Interviewer: The target is a bacterial toxin: MPDTPSFFVHEKADSDLEVIFDYSVERFGFSRAVNYVRAIEAMFNELASNPGSGKSFDPHRPHYLLKRVESHFIYYGVCENGIEVFRILHERMLPSRHLTGDLS

The starting nanobody, numbered sequentially along its chain, is: EVQLVESGGRLVRTGGSLRLSCAASGFPGDPFAMGWFRQAPGKEREVVAAIFVGIGRLWHADFVKGRFTISRDNAKNTVYLQMNSLKPEDTAVYYCAALLYDGPDPDDEEGFYWGQGTQVTVSS

The predicted pose of the binder on its target:
């Protein structure tokens, strides 16, 4: 039987999840925080099964992809049997990347 | 059918210890999260602790850190709450809850499965 596609969460991305959850609990309450992180983790499983569905965001590193989930971007790479998650950053936490088009 | 059955609630003295159990059955697969909530008379229900099953992360509310510990026995799909250094303020009905990966609208408590609760009473 072929292996089921899987995901690996790197240390920085794991820390990103912790920060997201803790902030969300404080601001919006436990139930909303849990549902939000659930949506993020569900996206990991979707990307593991269809790694190419994300978008390239750096033409010099085309194997690095991103995918939006709610108000965050998952930054990930494709590996032989799934994906590696490098970071999970709020859409507003990368203003230089979002402003690059404005400065060009 | 998902069912959650709490047990272990009873009367204990201040400073005592107690372990609650939550036996879960009927899950189509591993849940996304399981946890414990409590509700004292006249107060809103509040989260006590949680475990995120897939990533293995534990979480405890600040008011119980150092005193309560959540754990899970994966083989039996049972979640525990070890409660130490109990105070009268811990008196409440304790509820087990679970959240599946699939489910009703996110951000809606309708997506949680709840047990019936177990009473913990801490006397002075």

Designer: All structures and binding effects here are computed, not measured.

Interviewer: What happens with the binder mutations phenylalanine 52 to leucine and isoleucine 55 to proline?

Designer: Predicted binding is reduced. Leu52 keeps target Phe21 but trades Val34 for Val37, and Pro55 rests against target Glu41. The binder shifts and its Phe32 loses most of its packing, which may explain the cost.

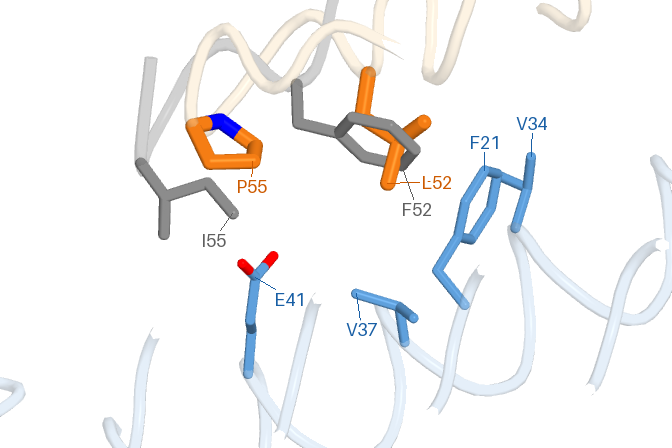
Phenylalanine 52 to leucine and isoleucine 55 to proline, with old side chains gray, new ones orange, and target Phe21, Val34, Val37 and Glu41 blue. These views use one predicted model apiece and draw its polar contacts as dashes; the description keeps to bonds found in a majority of the models.

Interviewer: And phenylalanine 32 to tyrosine, alanine 50 to valine and aspartate 102 to serine?

Designer: This variant is far less likely to bind, by the model. In the template, our running best, Phe32 lies against target Val34, Val37, Arg38 and Glu41. An added hydroxyl might fit poorly there, but the variant cannot be placed reliably enough to tell.

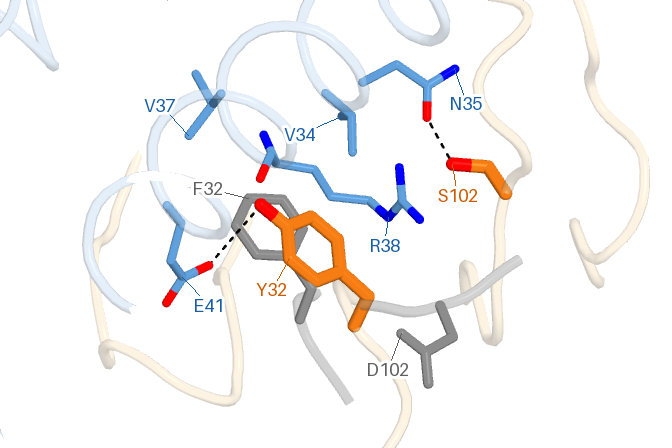
Phenylalanine 32 to tyrosine and aspartate 102 to serine, with target Val34, Val37 and Arg38.

Interviewer: What about phenylalanine 52 to tryptophan, leucine 99 to tryptophan and proline 104 to tyrosine?

Designer: They are predicted to impair binding severely. Binder Phe52 and Leu99 both meet target Val34, so larger rings could crowd that helix. With no dependable binding geometry, this remains a guess.

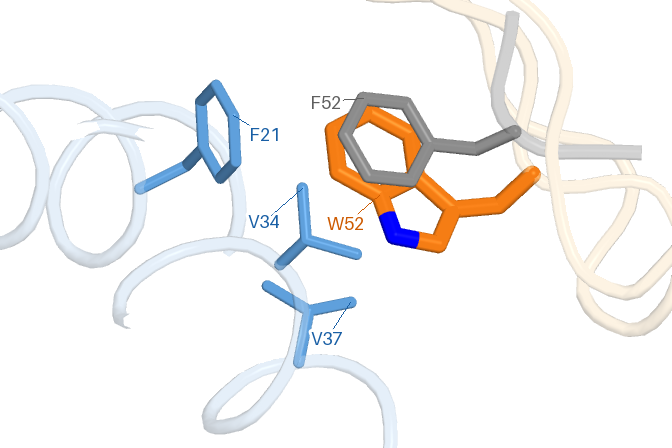
Phenylalanine 52 to tryptophan, with target Phe21, Val34 and Val37.

Interviewer: Tyrosine 101 to arginine and phenylalanine 112 to arginine?

Designer: Predicted binding is essentially unchanged, so the template stays. Arg101 replaces packing against target Glu41 with a salt bridge. Arg112 gives up target Phe30 and hydrogen-bonds to Ser31. Polar gains may offset lost packing.

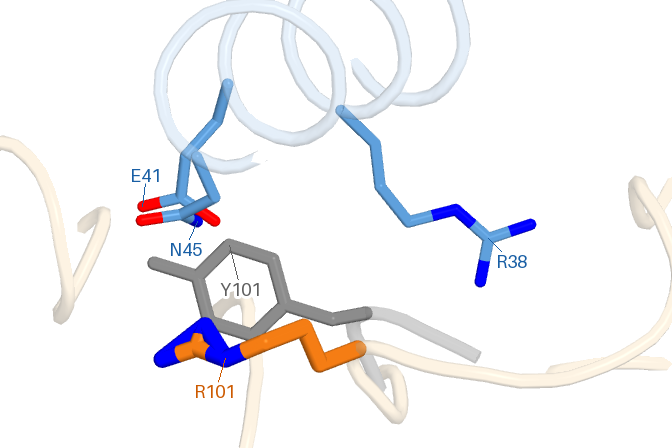
Tyrosine 101 to arginine, with target Arg38, Glu41 and Asn45.

Interviewer: How about leucine 99 to tyrosine and leucine 100 to glutamate?

Designer: That pair is inferior by the score. Tyr99 gains a hydrogen bond to target Arg38 but leaves Val34, while binder position 100 loses its backbone bond to that arginine. Despite its complementary charge, Glu100 finds no lasting partner.

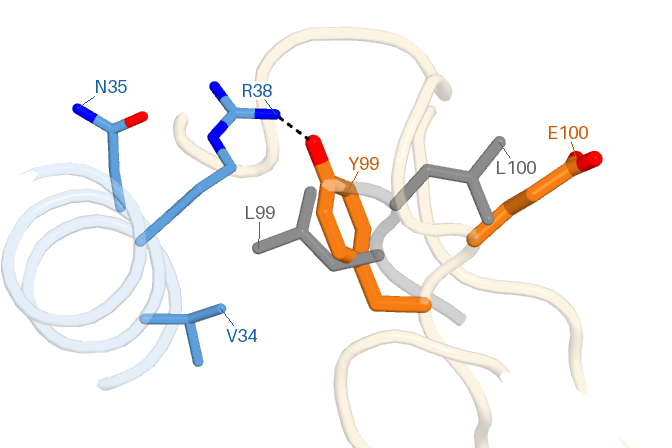
Leucine 99 to tyrosine and leucine 100 to glutamate, with target Val34, Asn35 and Arg38.

Interviewer: Phenylalanine 32 to tryptophan, aspartate 108 to glutamine and phenylalanine 112 to leucine?

Designer: Binding is less likely, by the model. The binder shifts, and Trp32 keeps only Arg38 among its target partners. Leu112 retains target Phe30 but loses Ser31, and position 108 stays unengaged. The larger Trp32 may fit the helix poorly, though its effect is not isolated.

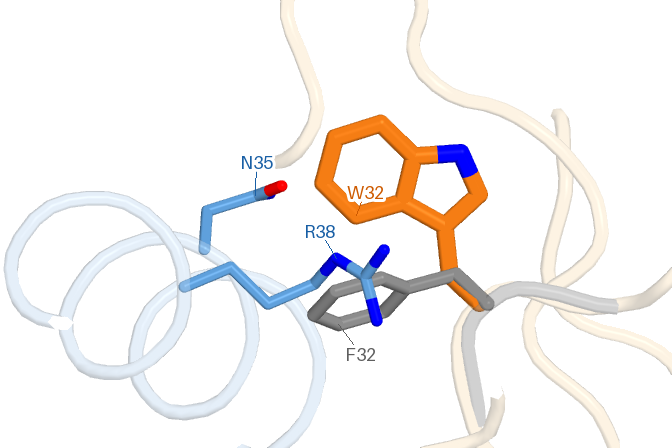
Phenylalanine 32 to tryptophan, with the old binder overlaid on the new pose beside target Asn35 and Arg38.

Interviewer: What do tyrosine 101 to phenylalanine and aspartate 105 to alanine do?

Designer: They are predicted to improve binding, and both enter the template. Phe101 keeps target Glu41, adds Ala42 and forms a backbone hydrogen bond to Arg38. Ala105 only grazes the target, where the aspartate had no stable contact. Shedding polar groups may help this CDR3 loop settle.

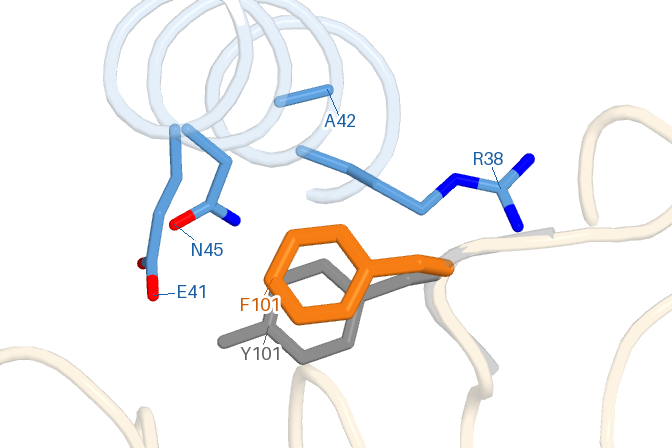
Tyrosine 101 to phenylalanine, with target Arg38, Glu41 and Ala42.

Interviewer: And glycine 54 to lysine with isoleucine 55 to leucine?

Designer: Predicted binding is improved, making this the template. Gly54 only brushed target Glu41, whereas Lys54 reaches Phe7 on a target strand. Leu55 meets that ring too, while keeping target Leu17. Covering more hydrophobic surface plausibly helps, since even lysine has a long nonpolar stem.

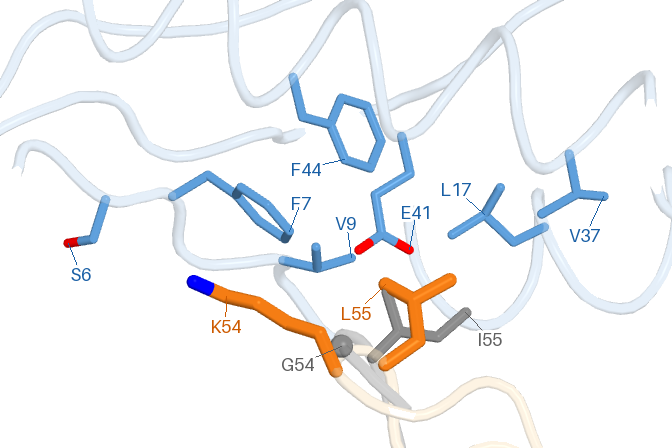
Glycine 54 to lysine and isoleucine 55 to leucine, with target Phe7, Leu17 and Glu41.

Interviewer: Alanine 50 to valine and phenylalanine 101 to tyrosine?

Designer: The variant is about level by the score and is not kept. Val50 touches target Phe30 just as alanine does. Tyr101 hydrogen-bonds to target Glu41 but loses the Ala42 contact and the bond to Arg38, perhaps an even exchange.

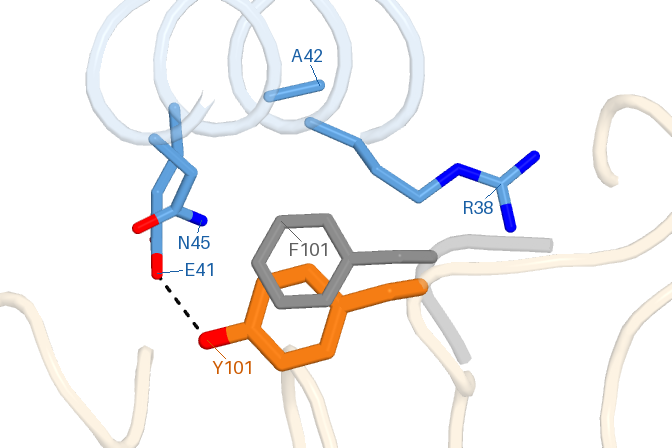
Phenylalanine 101 to tyrosine, with target Arg38, Glu41 and Ala42.

Interviewer: What about alanine 33 to leucine, arginine 57 to leucine and proline 106 to threonine?

Designer: This variant is more likely to bind, by the model, and becomes the template. Leu33 packs against target Phe30 and Val34, where alanine hardly reached. Leu57 gives up salt bridges to target Asp14 and Glu18 and lies against Leu17 and Glu18. Thr106 forms a backbone hydrogen bond to target Asn35, and nearby binder Asp107 and Asp108 gain contacts. Exposed salt bridges often contribute little, so the gains may outweigh them, but no single mutation can be credited.

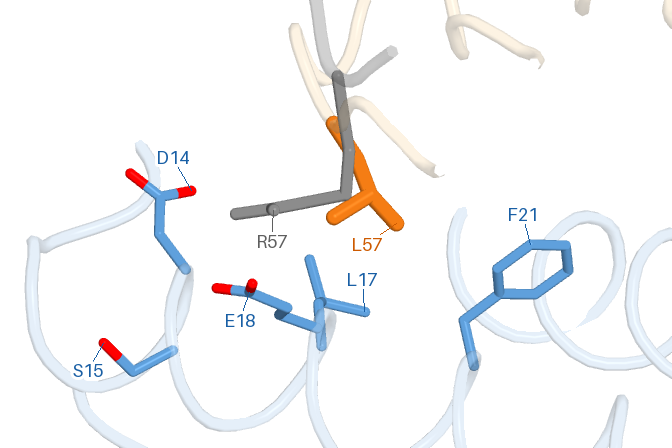
Arginine 57 to leucine, with target Asp14, Leu17 and Glu18.

Interviewer: Aspartate 107 to arginine and glutamate 109 to proline?

Designer: Predicted binding hardly moves, and the template stands. Asp107's contact with target Arg32 disappears, as does Glu109's faint touch on target Ser31. Neither replacement engages, suggesting these side chains contribute little here.

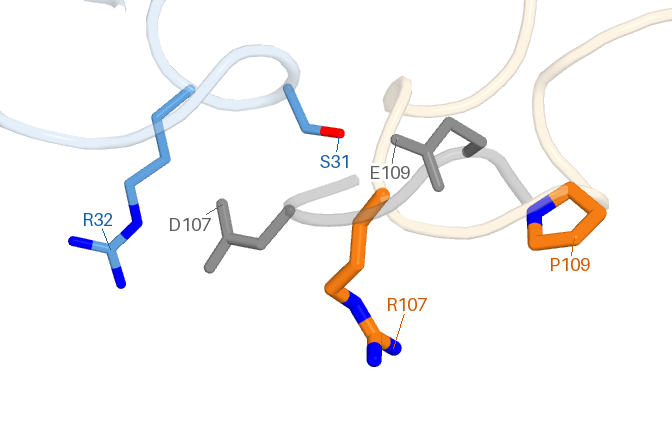
Aspartate 107 to arginine and glutamate 109 to proline, with target Ser31 and Arg32.

Interviewer: How do phenylalanine 52 to threonine and glutamate 109 to phenylalanine fare?

Designer: They are predicted to impair binding. Phe52 spans target Phe21, Val34 and Val37, while the small, polar threonine only skims Val37. Phe109 picks up target Phe30 and Ser31, apparently too little compensation.

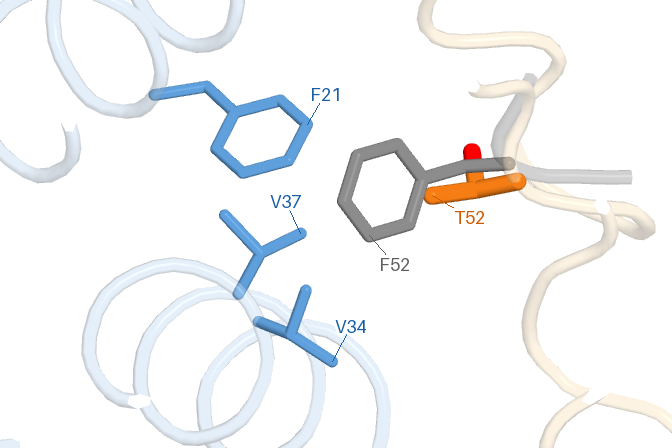
Phenylalanine 52 to threonine, with target Phe21, Val34 and Val37.

Interviewer: Phenylalanine 52 to isoleucine, phenylalanine 101 to glutamate and aspartate 107 to leucine?

Designer: By the score, this is inferior. Ile52 loses target Val34, and Glu101 replaces ring packing with a negative charge beside target Glu41, probably a repulsive arrangement. Leu107 gains contacts with target Ser31, Val34 and Asn35, but its loop neighbours lose their backbone bonds.

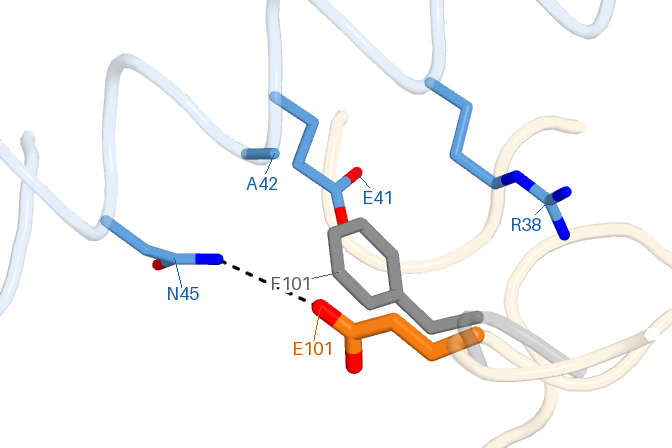
Phenylalanine 101 to glutamate, with target Arg38, Glu41 and Ala42.

Interviewer: And leucine 55 to phenylalanine with phenylalanine 112 to tryptophan?

Designer: Predicted binding is reduced. Phe55 keeps target Phe7 and Phe44 and adds Val9, Leu17, Val37 and Glu41, while Trp112 stays on target Phe30. Those contacts do not explain the decline. The bulk may disturb packing elsewhere, as binder Leu33 and Phe37 lose target Phe30.

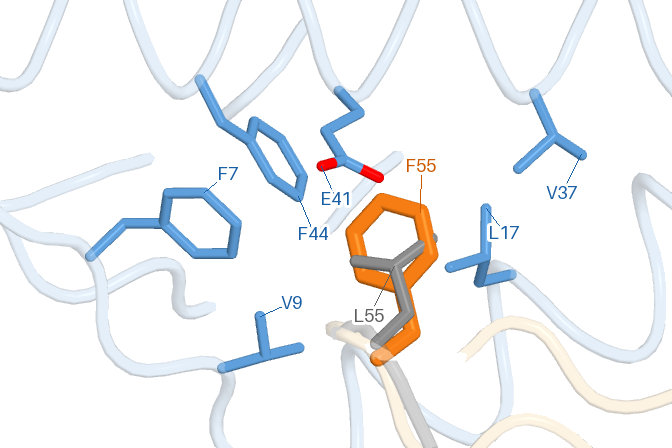
Leucine 55 to phenylalanine, with target Phe7, Leu17 and Phe44.

Interviewer: Proline 104 to glutamine, aspartate 107 to glutamine and aspartate 108 to threonine?

Designer: Binding is about as likely as before, by the model, so the template remains. The loop loses backbone bonds to target Arg38 and Ser31 and its contact with Arg32, while binder Lys54 gains a hydrogen bond to target Asn45. Binder Leu33 and Phe37 lose target Phe30 here too, so that loss alone need not be costly.

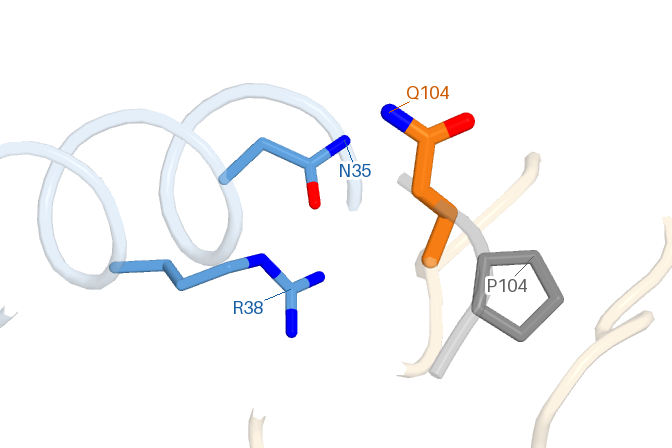
Proline 104 to glutamine, with target Asn35 and Arg38.

Interviewer: What about phenylalanine 52 to tryptophan and phenylalanine 112 to leucine?

Designer: The pair is predicted to impair binding. Trp52 holds target Phe21 and Val37 but misses Val34, and Leu112 falls away from target Phe30. Either loss could matter.

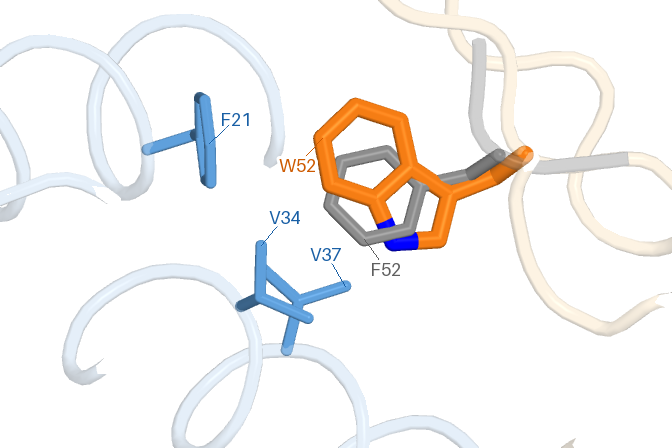
Phenylalanine 52 to tryptophan, with target Phe21, Val34 and Val37.

Interviewer: Which design is best overall?

Designer: The template carrying Leu33, Lys54, Leu55, Leu57, Phe101, Ala105 and Thr106. Its predicted binding is greatly improved over the start, and its interface is modelled with confidence.

Its sequence is: EVQLVESGGRLVRTGGSLRLSCAASGFPGDPFLMGWFRQAPGKEREVVAAIFVKLGLLWHADFVKGRFTISRDNAKNTVYLQMNSLKPEDTAVYYCAALLFDGPATDDEEGFYWGQGTQVTVSS

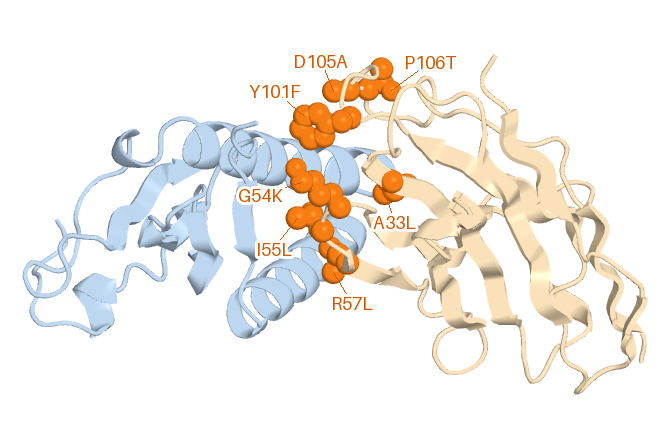
The final complex, with the target pale blue, the binder pale orange and the mutated side chains as orange spheres.

Interviewer: What does this target want from a binder?

Designer: The predictions favor hydrophobic coverage of its helices. Binder Phe32 and Phe52 cover target Val34 and Val37, with Phe52 and Trp59 on target Phe21. Binder Leu33, Phe37, Val47, Ala50 and Phe112 surround target Phe30. In CDR2, Lys54 and leucines at 55 and 57 extend the coverage to target Phe7, Phe44 and Leu17.

In CDR3, they favor backbone hydrogen bonds to target Arg38 and Asn35, and an uncharged ring at binder position 101, although arginine appears tolerated there. Binder positions 104 and 107 to 109 seem more permissive.

They argue against glutamate beside target Glu41, against added bulk at binder positions 32, 55 and 99, and against replacing Phe52, since every variant doing so is inferior by the score. Because the mutations come in groups, each of these preferences is an inference.